Substitutions in a nanobody against a PD-(D/E)XK nuclease superfamily protein

The target was a PD-(D/E)XK nuclease superfamily protein from Micromonospora.

Target sequence: MVTALAVLSHPQVASKADERLLEALLLAGLRCIPGLADALFRCGPDVAFDLGQRGRQADIVGTRAGQIVIECEVKIRSRLNSQQDDDTQLDKYASHAPAEAQLFLLTTQAHHAKLSAYLAHVRSLDRWSLLWLPDVYTAIEKSAGRIAPGDGSAERLACALARLR

Starting nanobody, numbered sequentially along the chain: QVQLQESGGGLVQAGGSLRLSCAASGRTDGIYAMAWFRQTPGKEREFVAAIVFKQDVALYADSVKGRLTISRGNAKNTVSLQMNVLKPDDTAVYYCAARVWEGRRLVRYWGQGTQVTVSS

Predicted structure:
Amino acid sequence: MVTALAVLSHPQVASKADERLLEALLLAGLRCIPGLADALFRCGPDVAFDLGQRGRQADIVGTRAGQIVIECEVKIRSRLNSQQDDDTQLDKYASHAPAEAQLFLLTTQAHHAKLSAYLAHVRSLDRWSLLWLPDVYTAIEKSAGRIAPGDGSAERLACALARLR
Amino acid sequence: QVQLQESGGGLVQAGGSLRLSCAASGRTDGIYAMAWFRQTPGKEREFVAAIVFKQDVALYADSVKGRLTISRGNAKNTVSLQMNVLKPDDTAVYYCAARVWEGRRLVRYWGQGTQVTVSS
Repeated sequence: MVTALAVLSHPQVASKADERLLEALLLAGLRCIPGLADALFRCGPDVAFDLGQRGRQADIVGTRAGQIVIECEVKIRSRLNSQQDDDTQLDKYASHAPAEAQLFLLTTQAHHAKLSAYLAHVRSLDRWSLLWLPDVYTAIEKSAGRIAPGDGSAERLACALARLR
Repeated sequence: QVQLQESGGGLVQAGGSLRLSCAASGRTDGIYAMAWFRQTPGKEREFVAAIVFKQDVALYADSVKGRLTISRGNAKNTVSLQMNVLKPDDTAVYYCAARVWEGRRLVRYWGQGTQVTVSS
């Protein structure tokens, strides 16, 4: 299971399809692996994760007691050359997020150099905290032993991983 | 619970250089990032540069266009801002900031600021 996520950092799989797959795997992990969310976001327990509303929210949203406390955007694409509205995407998400929500940007070192030019235009940059994809893999690997047999978590994660094929 | 002390501000002629420093003290074991902001009278604070400690990655606002460089200092929990080819438009109060994990919250701390004045 963890091996499939490690493959996503490989150069030959870094594409738009790989980004959508990573989002799905991360969401499944956040829902199914006890302690993963806290390891990544330091958010504590009782956060529910879902896909963000397109155009208004980052890729993954975490709520506690009905309030948004986390938004996580996944940016591992090889190129960010769209201008106009794409240059302000993170600013749009920050403007809609509650002031107290924690905002995270998941990326890789290989992609970071291309991101630097994009991020230079993001006015809300100081609200965003970086996550590195290898650290996510490490957190998943360390947390994977917590999946209890028979509670459905392993089956949901296996289903998500089967979509890699 | 974190105190930030800036130093290195002053008066410099256009085209000159200046190096700012910021030292964090107190409960510094949870520092996520340290950053520089600047502010001119009547305007909001403007992000200048940040360095993310764990990943050792520097991030910059477009307005500084590679003229300013943030780096970790020699002392622990210290950052510097090397400012080259200074312009009168760089005149501002420069604030050090830190974002620090305190439990489950990422809390922001500010320094008192140091004046940088670039004469034409």

All structures and effects on binding were computed, not measured.

1. The substitution R99W, in CDR3, scored far below the starting nanobody, which remained the incumbent. R99 had hydrogen-bonded to target S129 and to the backbone of D126 and W128, while resting against R127. The variant could not be placed reliably on the target. A rigid indole probably could not replace the spread of hydrogen-bond donors that arginine offered.

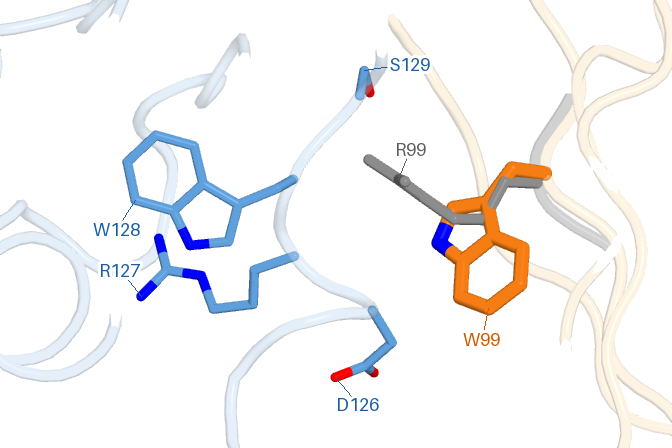
R99W overlaid on the earlier pose, with the old side chain gray, the new one orange, and target D126, R127, W128 and S129 blue. Only one of the repeated predictions is pictured each time, with dashes for its possible hydrogen bonds; a bond that most other predictions lack is treated as absent in the text.

2. V57L in CDR2 was combined with R104L in CDR3, and the calculation strongly disfavored the pair. V57 had lain against target H112 and W132, and R104 along the target loop of R42, C43 and G44. No dependable complex emerged, so the loss could not be assigned to either leucine.

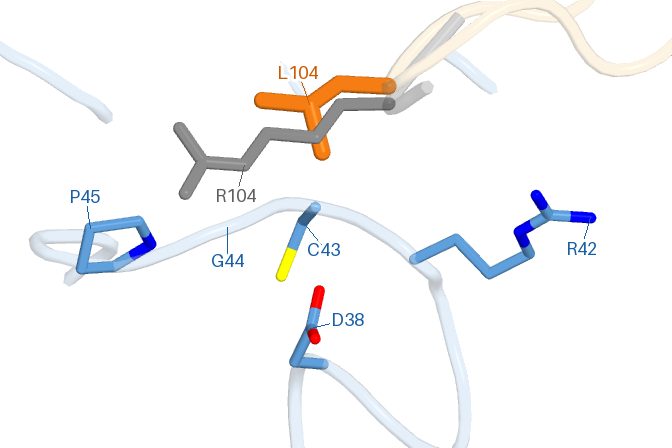
R104L beside target D38, R42, C43, G44 and P45.

3. For Y32R in CDR1 with V57E in CDR2, the predicted effect was strongly negative. Y32 had rested on target S129 and hydrogen-bonded to the backbone of L130, while V57 had met target H112 and W132. Placing charges at these packed positions may have been costly, but the variant's binding mode was too uncertain to show this.

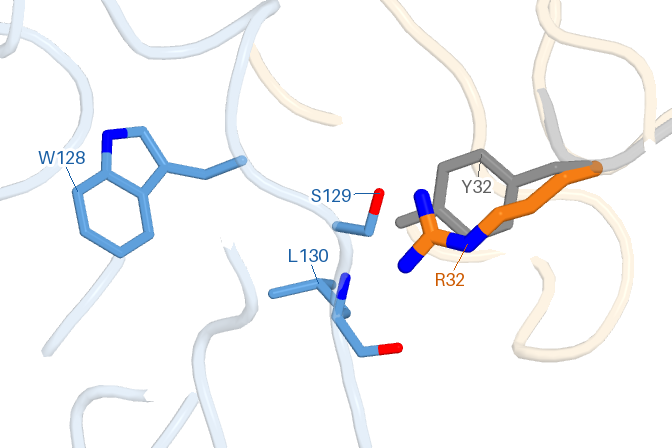
Y32R overlaid on the earlier pose, with target W128, S129 and L130.

4. A design carrying G30D and A33D, both in CDR1, scored above the incumbent and replaced it. Neither original residue had made a persistent contact. D30 formed a salt bridge with target R42, whereas D33 still had no steady partner. Elsewhere, binder Q55 gained a hydrogen bond to target D135, and the bonds from binder D62 to target A120 and binder R99 to target S129 were lost. The new charge pair was a plausible source of the gain, although neither substitution was tested alone.

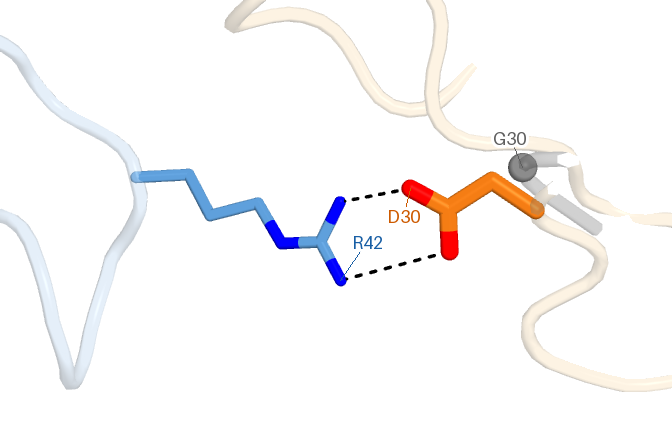
G30D beside target R42.

5. Y32R in CDR1, now paired with L106T in CDR3, was expected to give a much weaker binder. L106 had only grazed target Q102 and S129, whereas Y32 had packed and hydrogen-bonded along the target strand at S129 and L130. The variant had no credible placement. Its sharing Y32R with design 3 cast suspicion on that substitution without isolating it.

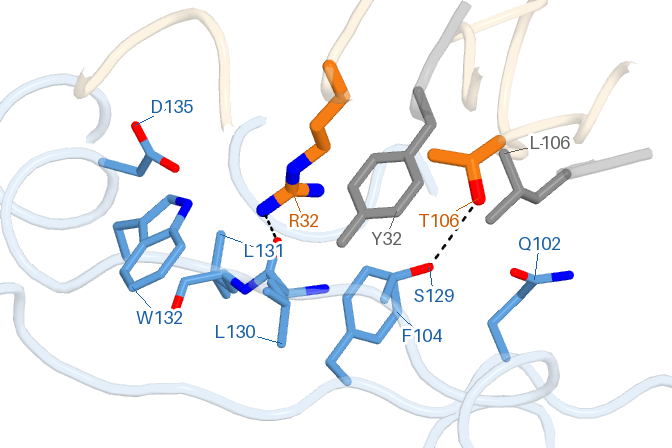
Y32R and L106T with target Q102, F104, S129 to W132, and D135.

6. L106Q alone, in CDR3, was favored by the calculation and was carried forward. Where leucine had brushed target Q102 and S129, glutamine hydrogen-bonded to S129, suggesting that an amide suited this polar patch better than a hydrocarbon. The backbone bond between binder D62 and target A120 also returned. The gain came even though binder R104 now lay near the like charge of target R64.

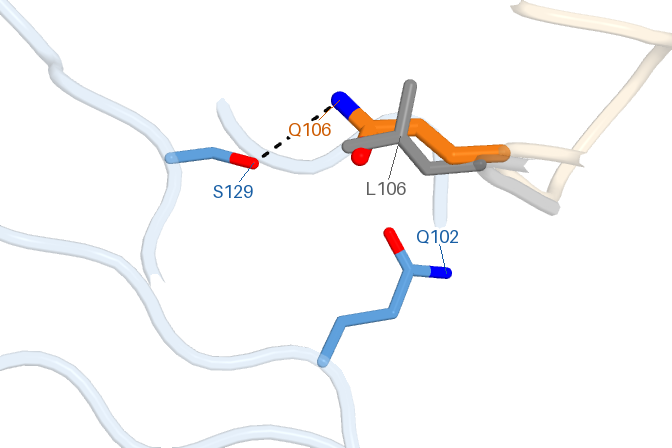
L106Q beside target Q102 and S129.

7. Together, Y32S in CDR1 and G103R in CDR3 scored far below the new incumbent. Serine kept none of the tyrosine's steady contacts with target S129 and L130, presumably being too short, while R103, like the glycine, only skimmed target R42. Binder L59 also lost its packing on target L125, and binder D62 its bond to target A120. The contacts pointed toward position 32, but a cost of replacing the flexible glycine could not be excluded.

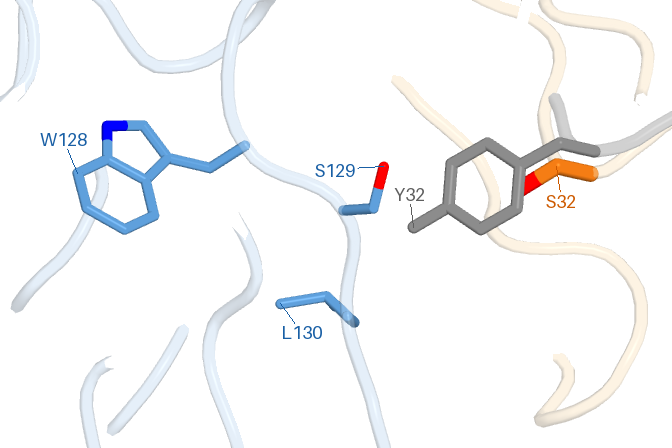
Y32S beside target W128, S129 and L130.

8. The predicted effect of Q55F in CDR2 with R104S in CDR3 was negative. F55 lay against target L130 and W132 but gave up glutamine's hydrogen bonds to W132 and D135. S104 touched only target C43, where arginine had stretched from R42 to G44 and made a backbone hydrogen bond to Q102. Both positions lost interactions, so either could have contributed.

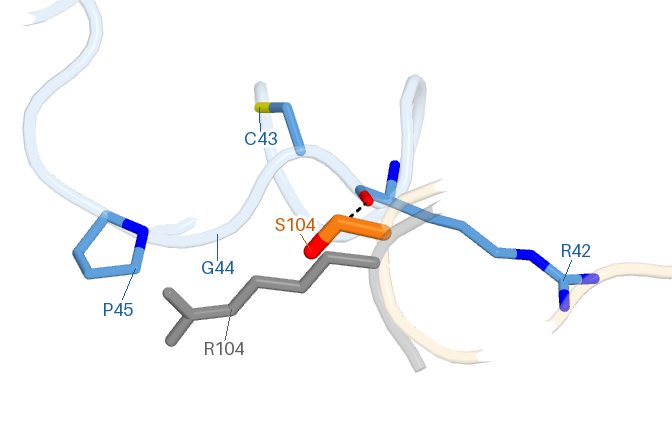
R104S beside target R42, C43, G44 and P45.

9. With L59M in CDR2, the nanobody was expected to be a weaker binder. Methionine kept the leucine's contact with target L125 and also reached L119, so the contacts did not explain the decline. One possibility was that the more flexible chain cost more to hold in place.

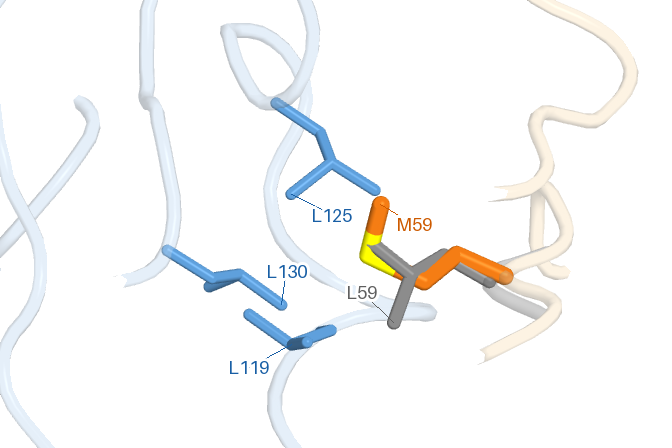
L59M among target L119, L125 and L130.

10. R104K, in CDR3, was strongly disfavored. Lysine preserved the charge but left the target loop at R42 to G44 and settled against Q102. The nanobody shifted: its L59 gained contact with target W132, but its Y32 and framework residues F37 and F47 lost their packing on target S129, D126 and L125, respectively. Positive charge alone was apparently no substitute for arginine's fit along the loop.

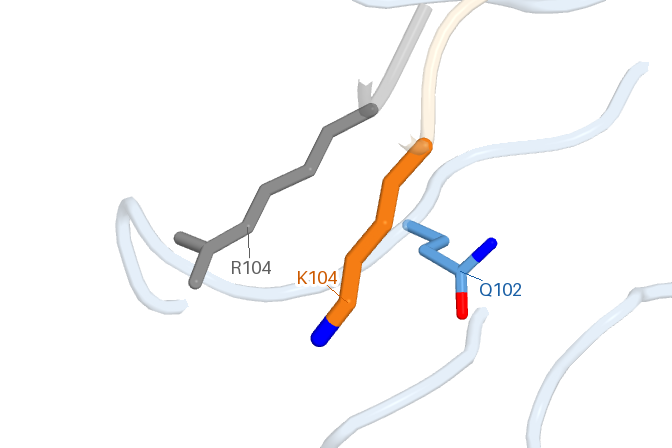
R104K with target Q102, the old binder overlaid on the new pose.

11. Q55F, this time as the sole substitution, scored below the incumbent. The ring maintained this CDR2 position's packing on target W132 but could not reproduce the hydrogen bonds to W132 and D135. Binder D62 also lost its backbone bond to target A120. Phenylalanine was thus unfavorable even without the R104S of design 8, probably because the site beside target D135 called for a polar group.

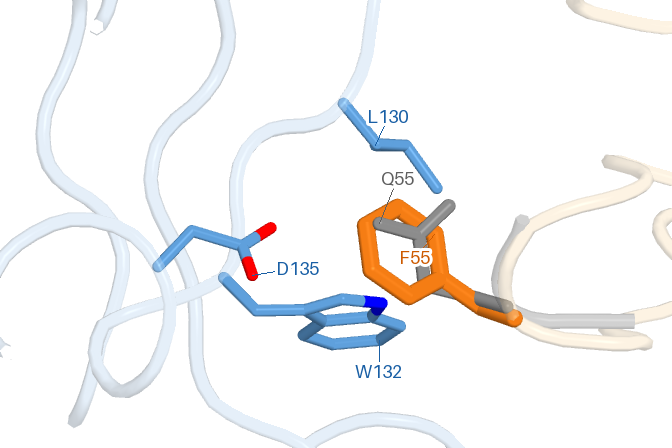
Q55F beside target L130, W132 and D135.

12. Combining Y32I in CDR1 with W101E in CDR3 had a large negative predicted effect. W101 had covered target R42, Q102 and F104, and Y32 had bonded to the backbone of target L130. No trustworthy arrangement was found for the variant. Removing both aromatic side chains probably sacrificed more than any attraction between glutamate and target R42 could repay.

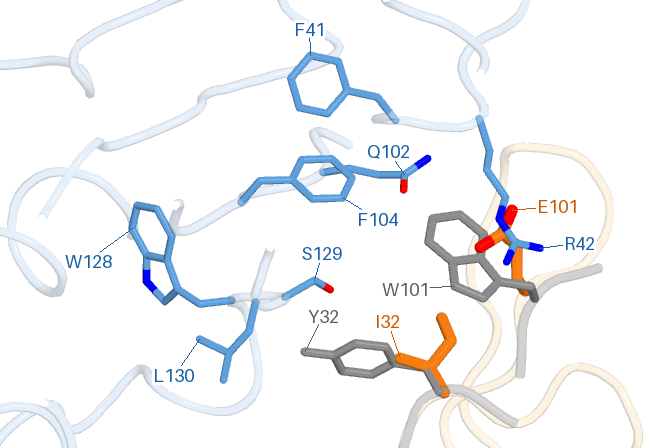
W101E and Y32I overlaid on the earlier pose, with target F41, R42, Q102, F104 and W128 to L130.

13. R104Y, in CDR3, was expected to give a stronger binder, and this design became the incumbent. Tyrosine lay along target C43, G44 and P45, giving up R42 and removing the positive charge near target R64. A backbone hydrogen bond to target Q102 now came from binder Q106 instead of position 104. A broad, neutral ring plausibly suited the glycine and proline of this loop. Neutral leucine and serine had brought no gain here, but they lacked a ring and had each come with another substitution.

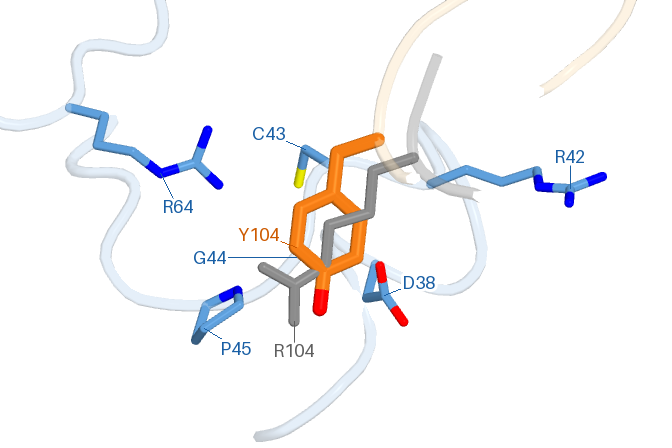
R104Y with target D38, R42 to P45, and R64.

14. The calculation strongly disfavored R99Q in CDR3. In the incumbent, R99 hydrogen-bonded to the backbone of target D126 and W128 and, once again, to S129. With glutamine, the nanobody's position became uncertain. Since neither this shorter amide nor the bulky tryptophan had served, the site appeared to need arginine's reach and charged, hydrogen-bonding tip.

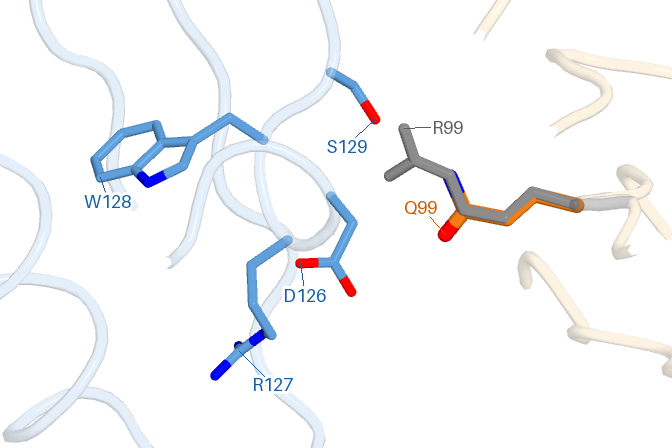
R99Q overlaid on the earlier pose, with target D126, R127, W128 and S129.

15. R108G, in CDR3, scored far below the incumbent. R108 had held target D126 through a salt bridge and a hydrogen bond to its backbone, whereas glycine made no lasting contact. The nanobody moved, separating its F37 from target D126, its K54 from target D135 and its V57 from target H112. The arginine therefore seemed to help position the whole interface, although glycine may also have loosened CDR3.

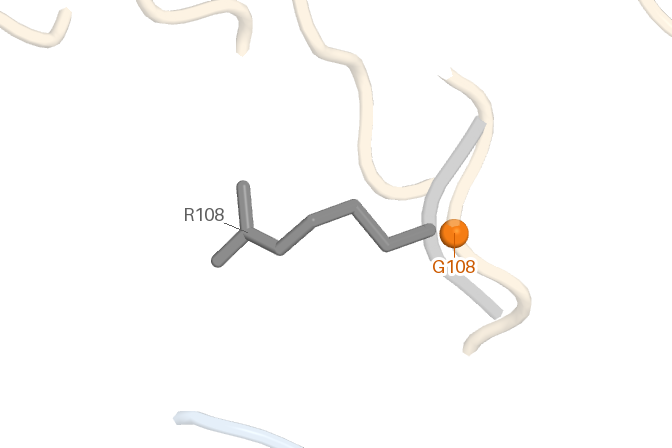
R108G, with the old binder overlaid on the new pose and no target residue near enough to draw.

16. For V57H in CDR2 with Q106T in CDR3, the predicted effect was strongly negative. The nanobody adopted a different pose, in which H57 only brushed target S116 instead of packing against H112 and W132. T106 lost the bond to target Q102, made backbone hydrogen bonds with S129 and L130, and leaned on L130. These contacts apparently did not compensate for the rearrangement, which either substitution could have caused.

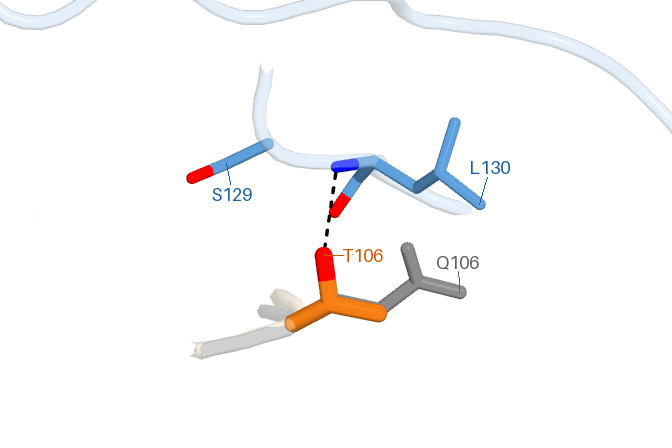
Q106T with target S129 and L130, the old binder overlaid on the new pose.

Design 13 was the best overall. It carried G30D, A33D, R104Y and L106Q, scored far above the starting nanobody, and had a confidently predicted interface.

Final sequence: QVQLQESGGGLVQAGGSLRLSCAASGRTDDIYDMAWFRQTPGKEREFVAAIVFKQDVALYADSVKGRLTISRGNAKNTVSLQMNVLKPDDTAVYYCAARVWEGYRQVRYWGQGTQVTVSS

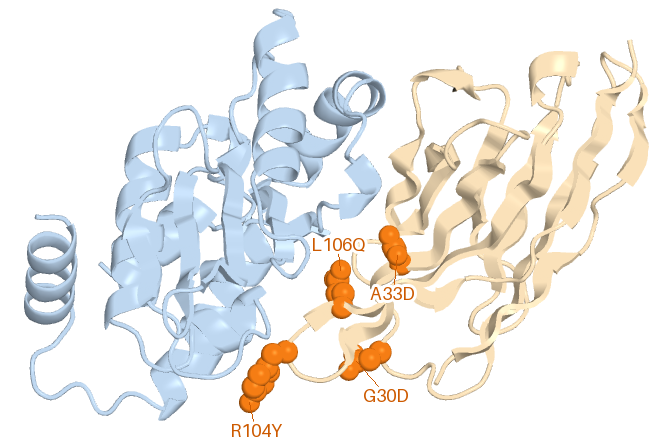
The final complex, with the target pale blue, the binder pale orange and the substituted side chains as orange spheres.

The predictions favored a binder anchored to the target segment from D126 to L130. Arginines at binder positions 99 and 108 had the clearest support, since replacing either alone was very costly. Binder Y32 and Q106 added hydrogen bonds along that segment, although Y32 was only ever changed alongside another residue. Around the target loop from R42 to P45, the favored design had tyrosine at 104, tryptophan at 101 and aspartate at 30, the last two supported only by paired substitutions.

In CDR2, the calculation preferred polar glutamine to phenylalanine at 55 and leucine to methionine at 59, and no design that replaced the small, hydrophobic V57 was favored. Binder F37, F47 and D62 completed the modelled interface, together with salt bridges from K54 to target D135 and from R105 to target E100, but none of these was varied. The predictions argued against removing the anchoring arginines, stripping aromatic side chains from the contact surface, or treating lysine as equivalent to arginine at 104.